Side-chain substitutions in a minibinder against EspH

The target is the ESX-1 secretion-associated protein EspH of Mycobacteriaceae, or possibly one domain of it: MPLIDPGDDWEDAGSDLDALVAPEEDPGPEIPVVQVTNPSGTITITANLDGSIARVALTPAVTRWTESELAAAITELAEVAAKRATAVMHVTVVEMFVAQGVDRTEAREFVSSNMPFATPAQADAALEELSARYAHEGR

The starting binder is a 77-residue minibinder: NPYLKPYDPFKTPEAVREAMKEFVELQYYYPRILEAKERGDKEDLERVRRALLRLRAKSKSSQVKFLVEVLLGIIDN

Backbone model:
């Protein structure tokens, strides 16, 4: 639902500006995405920056797995993807604080304590744990 | 041990998702503010200021509102 008053300047200036303005400058609904693929390349998860799952892509190789094995693998990878996605938000928000003059260490602590983002260290650790499990299983 | 609590009675998944969309919106405004300041584009800074004020008015997230104040401060300084 638009909150902009329709009586503002929109209709008075719209005809000429349509030729010069990118019509897709809507800051609201679009969420950038992060993509993570497991080490064997059989599952790719696309996550929104809020940590929710946008897409799951499977190769035919997964048809040899049980449903339980596949569900566990998807769940595990989705958790890694969510941490990586929200870690992007963590970094960006910290940089906003630093640009306003806040000490970087204080900014990191504030974001970690008050916002629902994984830290970059948590995202890196999750990926390393996943990779270690694949190395063990991939034997 | 992540920072996640087992239960947070003040945050629902829907409320977090809505706040995250607003955080992403701020991510779009931030580089635009920096570019407009660098080139002295006061008109663009005022357009972003109005968008930030609208976001502050509609947001139910105190964290989003706090970041709006941070970005408004960057516009002014």
């Amino acid at each position: 639902m638009p909150l902009i008053d329709p009586g503002d300047d929109w209709e008075d200036a719209g005809s000429d500006l349509d030729a010069l303005v990118a019509p897709e400058e809507d800051p609201g609904p679009e969420i950038p995405v992060v993509q993570v693929t497991n080490p064997s390349g059989t599952i790719t998860i696309t996550a929104n920056l809020d940590g929710s799952i946008a897409r799951v892509a499977l190769t035919p190789a997964v048809t040899r797995w049980t449903e339980s094995e596949l569900a566990a693998a998807i769940t595990e990878l989705a958790e890694v993807a969510a941490k990586r996605a929200t870690a992007v938000m963590h970094v960006t928000v910290v940089e906003m604080f630093v640009a306003q003059g806040v000490d970087r260490t204080e900014a990191r602590e504030f974001v970690s304590s008050n916002m629902p983002f994984a830290t970059p260290a948590q995202a890196d650790a999750a990926l390393e744990e996943l990779s270690a499990r694949y190395a063990h299983e991939g034997r | 041990n992540p920072y996640l609590k087992p239960y947070d009675p003040f945050k629902t998944p829907e409320a977090v998702r809505e706040a995250m969309k607003e955080f992403v919106e701020l991510q779009y405004y931030y580089p635009r503010i920096l570019e407009a300041k660098e080139r002295g584009d006061k008109e663009d800074l005022e357009r972003v200021r109005r968008a930030l004020l609208r976001l502050r008015a509609k947001s139910k997230s105190s964290q989003v509102k706090f970041l709006v104040e941070v970005l408004l401060g960057i516009i002014d300084n």

The site on EspH combines helices and loops. The helices supply nonpolar side chains such as Met89, Val93, Met96, Phe97 and Phe110, alongside polar Thr92 and Gln100. The loops supply Asp26, Pro29, Ile31, Leu49, Asp50 and the stretch from Met115 to Ala118.

All structures and effects of substitutions here come from computer prediction, not measurement. Each design is built on and compared with the template, the best variant so far.

1. Problem: What does Phe66Leu, in the binder's third helix, do to the starting design? Solution: It is predicted to improve binding greatly, and this design becomes the template. With Phe66, the model cannot place the binder reliably; Leu66 rests against Phe97 and Phe110 of EspH. The smaller, still nonpolar leucine may fit beside these rings better than another ring does, though there are no dependable earlier contacts to compare.

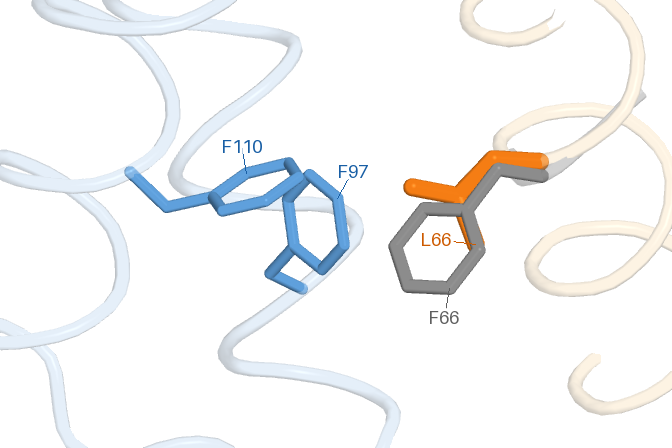
Phe66Leu beside EspH Phe97 and Phe110, with the old side chain in gray, the new one in orange and target residues in blue. The close-ups each come from a single predicted structure, whose polar contacts are dashed; a bond that most other predictions lack is treated as absent in the text.

2. Problem: How does the charge reversal Glu35Arg in the first helix fare? Solution: Predicted binding is essentially unchanged, and the template keeps Glu35. The glutamate has no consistent partner on EspH, and the arginine only grazes the target's Glu24. Opposite charges attract, but so marginal a contact probably adds little.

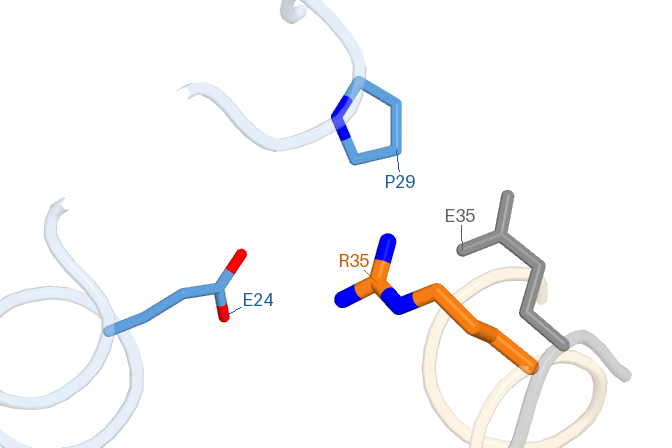
Glu35Arg with EspH Glu24 and Pro29.

3. Problem: What happens with Leu67Gly in the third helix? Solution: The design is predicted to bind far more weakly and is set aside. Leu67 lies against EspH Val93, Phe97 and Met115, whereas glycine scarcely reaches Met96. The binder shifts, its Phe23 and Tyr30 gaining contacts while Phe10 and Tyr28 lose some. Removing the side chain likely leaves a nonpolar patch unfilled, and glycine may also loosen the helix.

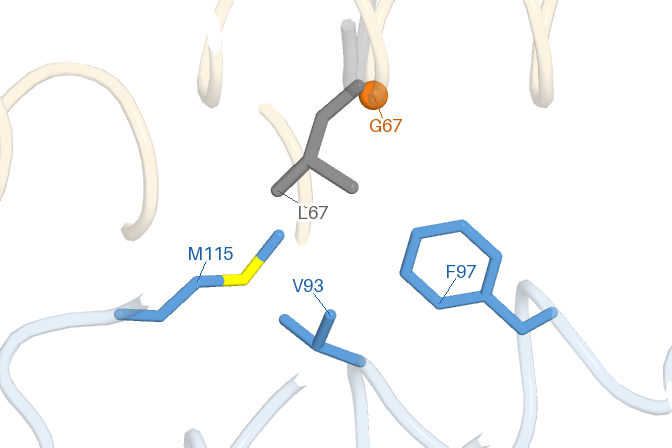
Leu67Gly with EspH Val93, Phe97 and Met115.

4. Problem: What does Leu67Glu do at the same position? Solution: It is predicted to impair binding, so Leu67 stays. The binder adopts a different pose, in which leucine's nonpolar contacts are gone and Glu67 sits near another negative charge, EspH Asp124. A plausible reading is that a carboxylate is costly to bury in the original patch, and that the alternative pose brings repulsion of its own.

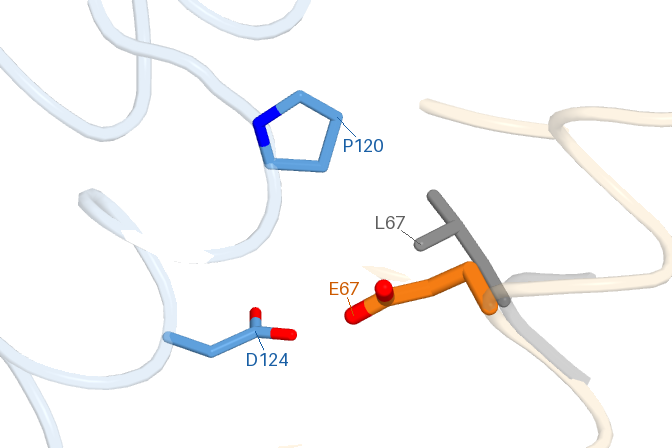
Leu67Glu with EspH Pro120 and Asp124, the old binder overlaid on the new pose.

5. Problem: How does Gln27Val in the first helix compare with the template? Solution: It is predicted to strengthen binding and is carried forward. Gln27 contacts EspH Leu49, Met89 and Thr92, with a hydrogen bond to Thr92. Valine gives up that bond and Leu49 but still packs against Met89 and Thr92. As the pose shifts, binder Phe23 gains target Met115 and binder Phe10 loses target Glu79. A compact nonpolar group may suit this surface better than an amide that must shed water.

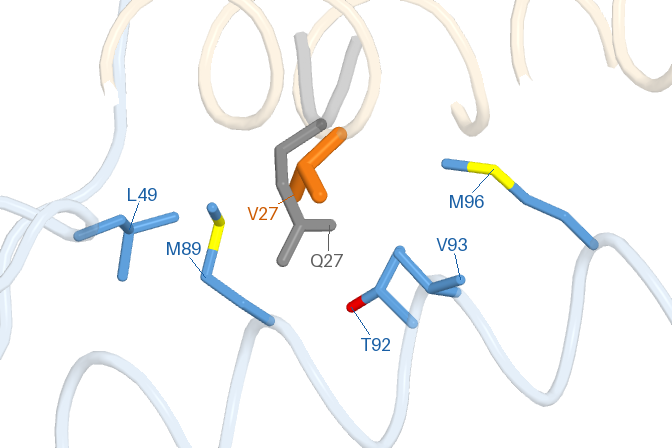
Gln27Val with EspH Leu49, Met89 and Thr92, the old binder overlaid on the new pose.

6. Problem: What comes of Lys5Leu, in the binder's N-terminal loop? Solution: There is no clear predicted gain or loss, and the template stands. Lys5 makes no lasting contact, and leucine just brushes EspH Gln122. The pose moves and binder Pro9 meets target Gly51, but the leucine itself seems to bury too little surface to matter.

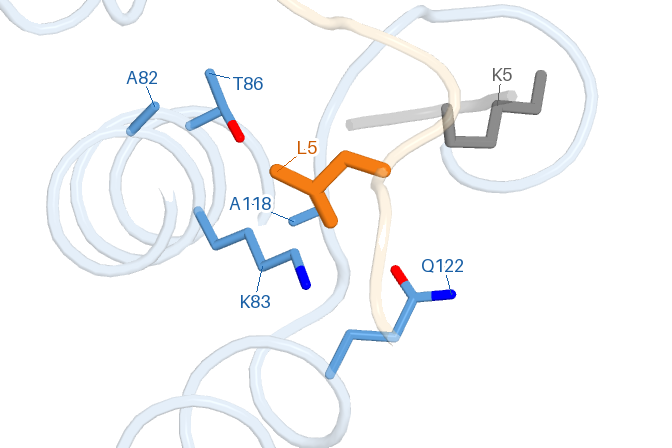
Lys5Leu with EspH Lys83, Ala118 and Gln122, the old binder superimposed on the new pose.

7. Problem: What is the effect of Tyr30Asn in the first helix? Solution: The design is about as likely to bind, by the model, and Tyr30 is kept. The ring lies against EspH Glu95 and Met96; asparagine retains only Met96. In the shifted pose, binder Tyr3 and Leu4 reach target Phe97, while binder Tyr7 leaves target Asp50 and Gly51. Either the ring contributes little or these changes offset its removal.

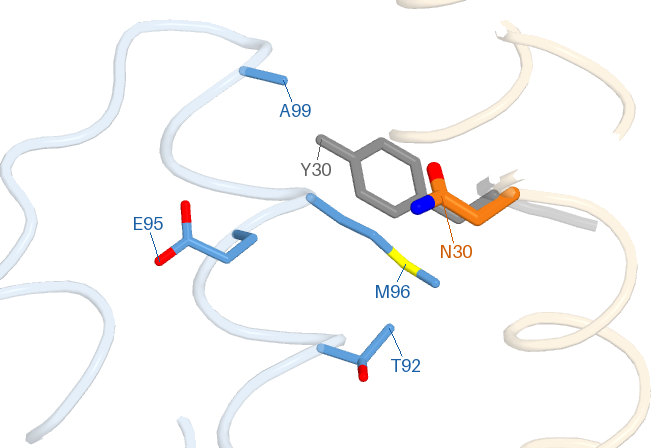
Tyr30Asn with EspH Thr92, Glu95, Met96 and Ala99.

8. Problem: How does the binder respond to Val70Ala in the third helix? Solution: The result is a predicted loss, so Val70 remains. Valine fits against EspH Met96, Phe97 and Gln100, while alanine keeps only a faint contact with Gln100. The missing methyl groups probably leave this patch poorly covered. New contacts from binder Tyr7 to target Pro116 and from binder Val27 to target Met96 apparently do not compensate.

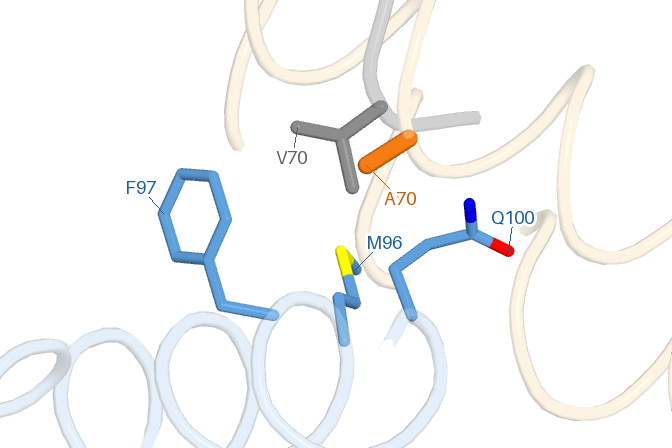
Val70Ala with EspH Met96, Phe97 and Gln100.

9. Problem: What does Leu67Val do in the third helix? Solution: Predicted binding holds about level, and the template keeps leucine. Of leucine's partners on EspH, Val93, Phe97 and Met115, valine retains only Met115. Set beside glycine and glutamate, this suggests that having a nonpolar side chain here matters more than making every one of leucine's contacts.

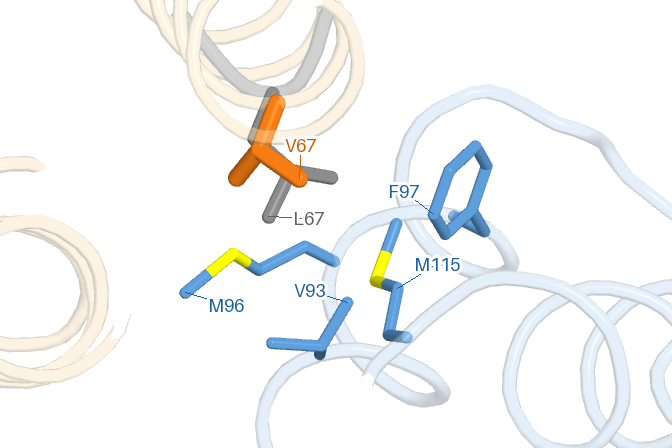
Leu67Val with EspH Val93, Met96, Phe97 and Met115.

10. Problem: How does Lys5Ile in the N-terminal loop fare? Solution: It makes no appreciable difference to predicted binding and is not adopted. Unlike the unengaged lysine, isoleucine settles against EspH Pro116, but binder Val16 loses its contact with that same proline. One nonpolar contact may simply be traded for another.

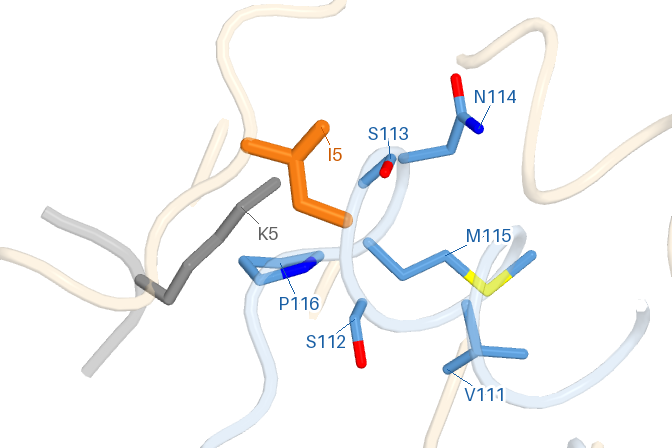
Lys5Ile with EspH Asn114, Met115 and Pro116, the old binder overlaid on the new pose.

11. Problem: What follows from Met20Glu in the first helix? Solution: It is predicted to weaken binding, and Met20 stays. Methionine nestles against EspH Asp50, Pro116 and Phe117, whereas glutamate merely skims the first two. The pose shifts, with binder Leu4 gaining target Phe110 and binder Tyr7 losing target Asp50 and Gly51. A negative charge is probably a poor match for a spot lined by two nonpolar rings and an aspartate.

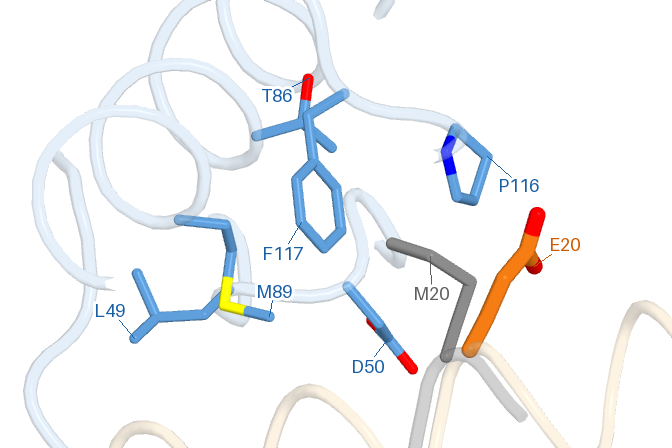
Met20Glu with EspH Asp50, Pro116 and Phe117.

12. Problem: What does Pro31Leu do in the first helix? Solution: This design is predicted to bind more tightly and becomes the template. Pro31 has no regular partner, but leucine lies against EspH Pro29, which binder Tyr28, Arg32 and Glu35 now also contact. Binder Phe23, Val24 and Tyr30 lose target Met115, Met89 and Glu95, respectively. Leucine adds nonpolar surface and restores the backbone NH that proline lacks, so both direct packing and a more regular helix may contribute.

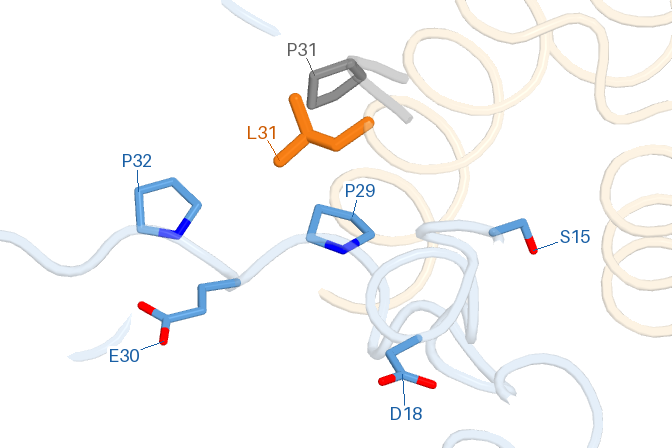
Pro31Leu with EspH Pro29, Glu30 and Pro32.

13. Problem: How does Glu35Arg behave in a template carrying Leu31? Solution: Predicted binding is again much the same, and Glu35 is retained. Glutamate now rests on EspH Pro29; arginine instead contacts Gly28 and forms a salt bridge with Asp26. However, binder Asp44 also comes near that acidic residue, and binder Leu66 loses target Phe97. These costs may cancel whatever the salt bridge offers.

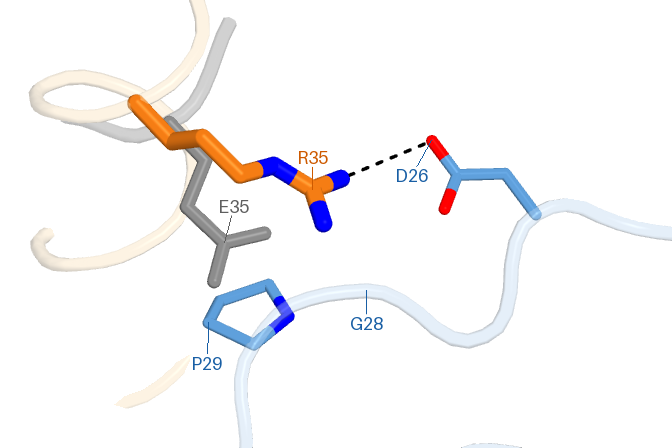
Glu35Arg with EspH Asp26, Gly28 and Pro29.

14. Problem: What is the result of Pro6Trp in the N-terminal loop? Solution: The design is predicted to bind about as tightly as the template, which stays in place. Proline contacts EspH Lys83 and Ala118, while tryptophan only glances off Pro116 and Phe117. Binder Asp44 again approaches the like-charged Asp26 of the target. The large ring appears to find no pocket to fill.

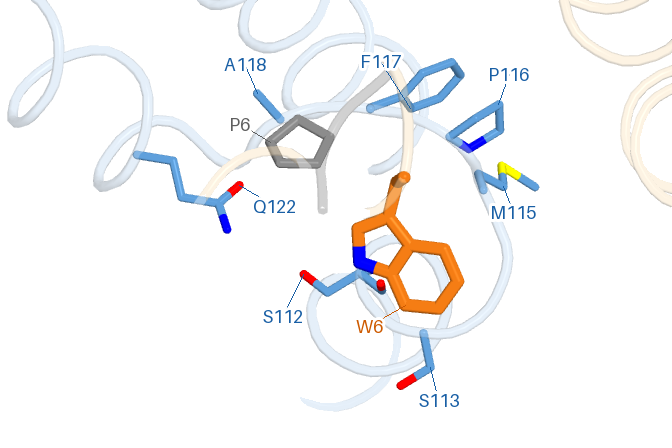
Pro6Trp with EspH Pro116, Phe117 and Ala118.

15. Problem: What happens with Leu53Glu in the second helix? Solution: The prediction is effectively neutral, and Leu53 is kept. Neither side chain engages EspH consistently, which probably explains why a charge is tolerated here. The pose does shift, and binder Phe10 leaves target Ala78, without evident cost.

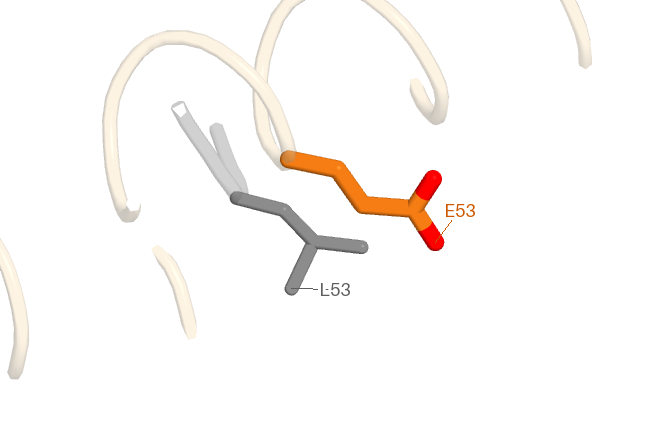
Leu53Glu, with no EspH residue near enough to be drawn.

16. Problem: How does Pro6Tyr in the N-terminal loop compare? Solution: By the model, binding is about equally likely, and the template is unchanged. Tyrosine gives up proline's contacts with EspH Lys83 and Ala118 and finds no stable replacement. As the pose shifts, binder Tyr7, Pro9 and Phe10 lose target Thr86, Ala82 and Ala78, respectively. The contacts do not explain the level outcome, unless these loop interactions are worth little.

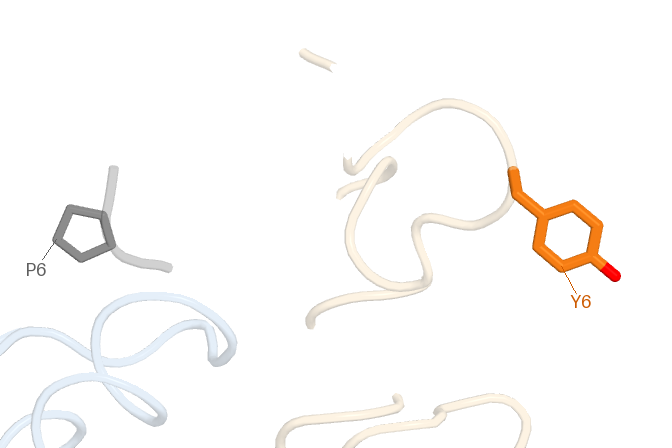
Pro6Tyr, with the old binder overlaid on the new pose and no EspH residue near enough to be drawn.

The best variant overall is design 12, Gln27Val/Pro31Leu/Phe66Leu, which has a confidently modelled interface and is predicted to bind far more tightly than the start: NPYLKPYDPFKTPEAVREAMKEFVELVYYYLRILEAKERGDKEDLERVRRALLRLRAKSKSSQVKLLVEVLLGIIDN

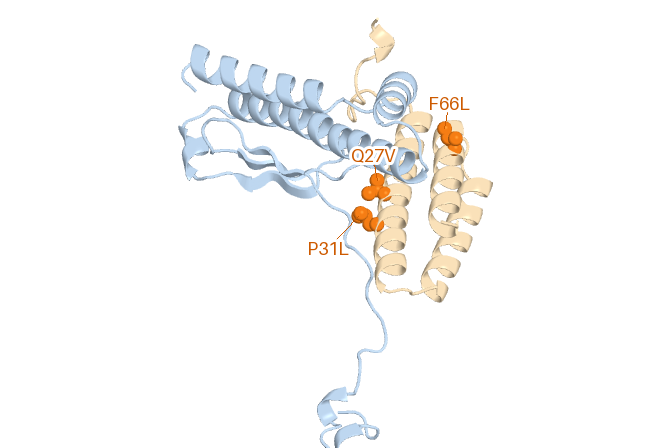
The whole final complex, with EspH in pale blue, the binder in pale orange and the side chains of Gln27Val/Pro31Leu/Phe66Leu as orange spheres.

The predictions favor a binder that meets EspH with well-fitted nonpolar side chains on two helices. On the binder's third helix, Leu66, Leu67 and Val70 cover the target patch formed by Val93, Met96, Phe97, Phe110 and Met115. Leucine is strongly preferred to phenylalanine at position 66, leucine or valine serves at 67, and valine is preferred to alanine at 70.

On the first helix, the predictions favor methionine at position 20 against target Pro116 and Phe117, valine at 27 against target Met89 and Thr92, and leucine at 31 against target Pro29. Polar contacts accompany this core, including a salt bridge from binder Arg39 to target Asp26 and a backbone hydrogen bond between binder Tyr7 and target Pro116, but no substitution tests them directly. The substitutions tried at binder positions 5, 6, 30, 35 and 53 leave predicted binding about the same, even when they add a contact or a salt bridge.

The choices to avoid, by the model, are glutamate at 20 or 67, side chains as small as glycine at 67 or alanine at 70, and a return to glutamine at 27, proline at 31 or phenylalanine at 66.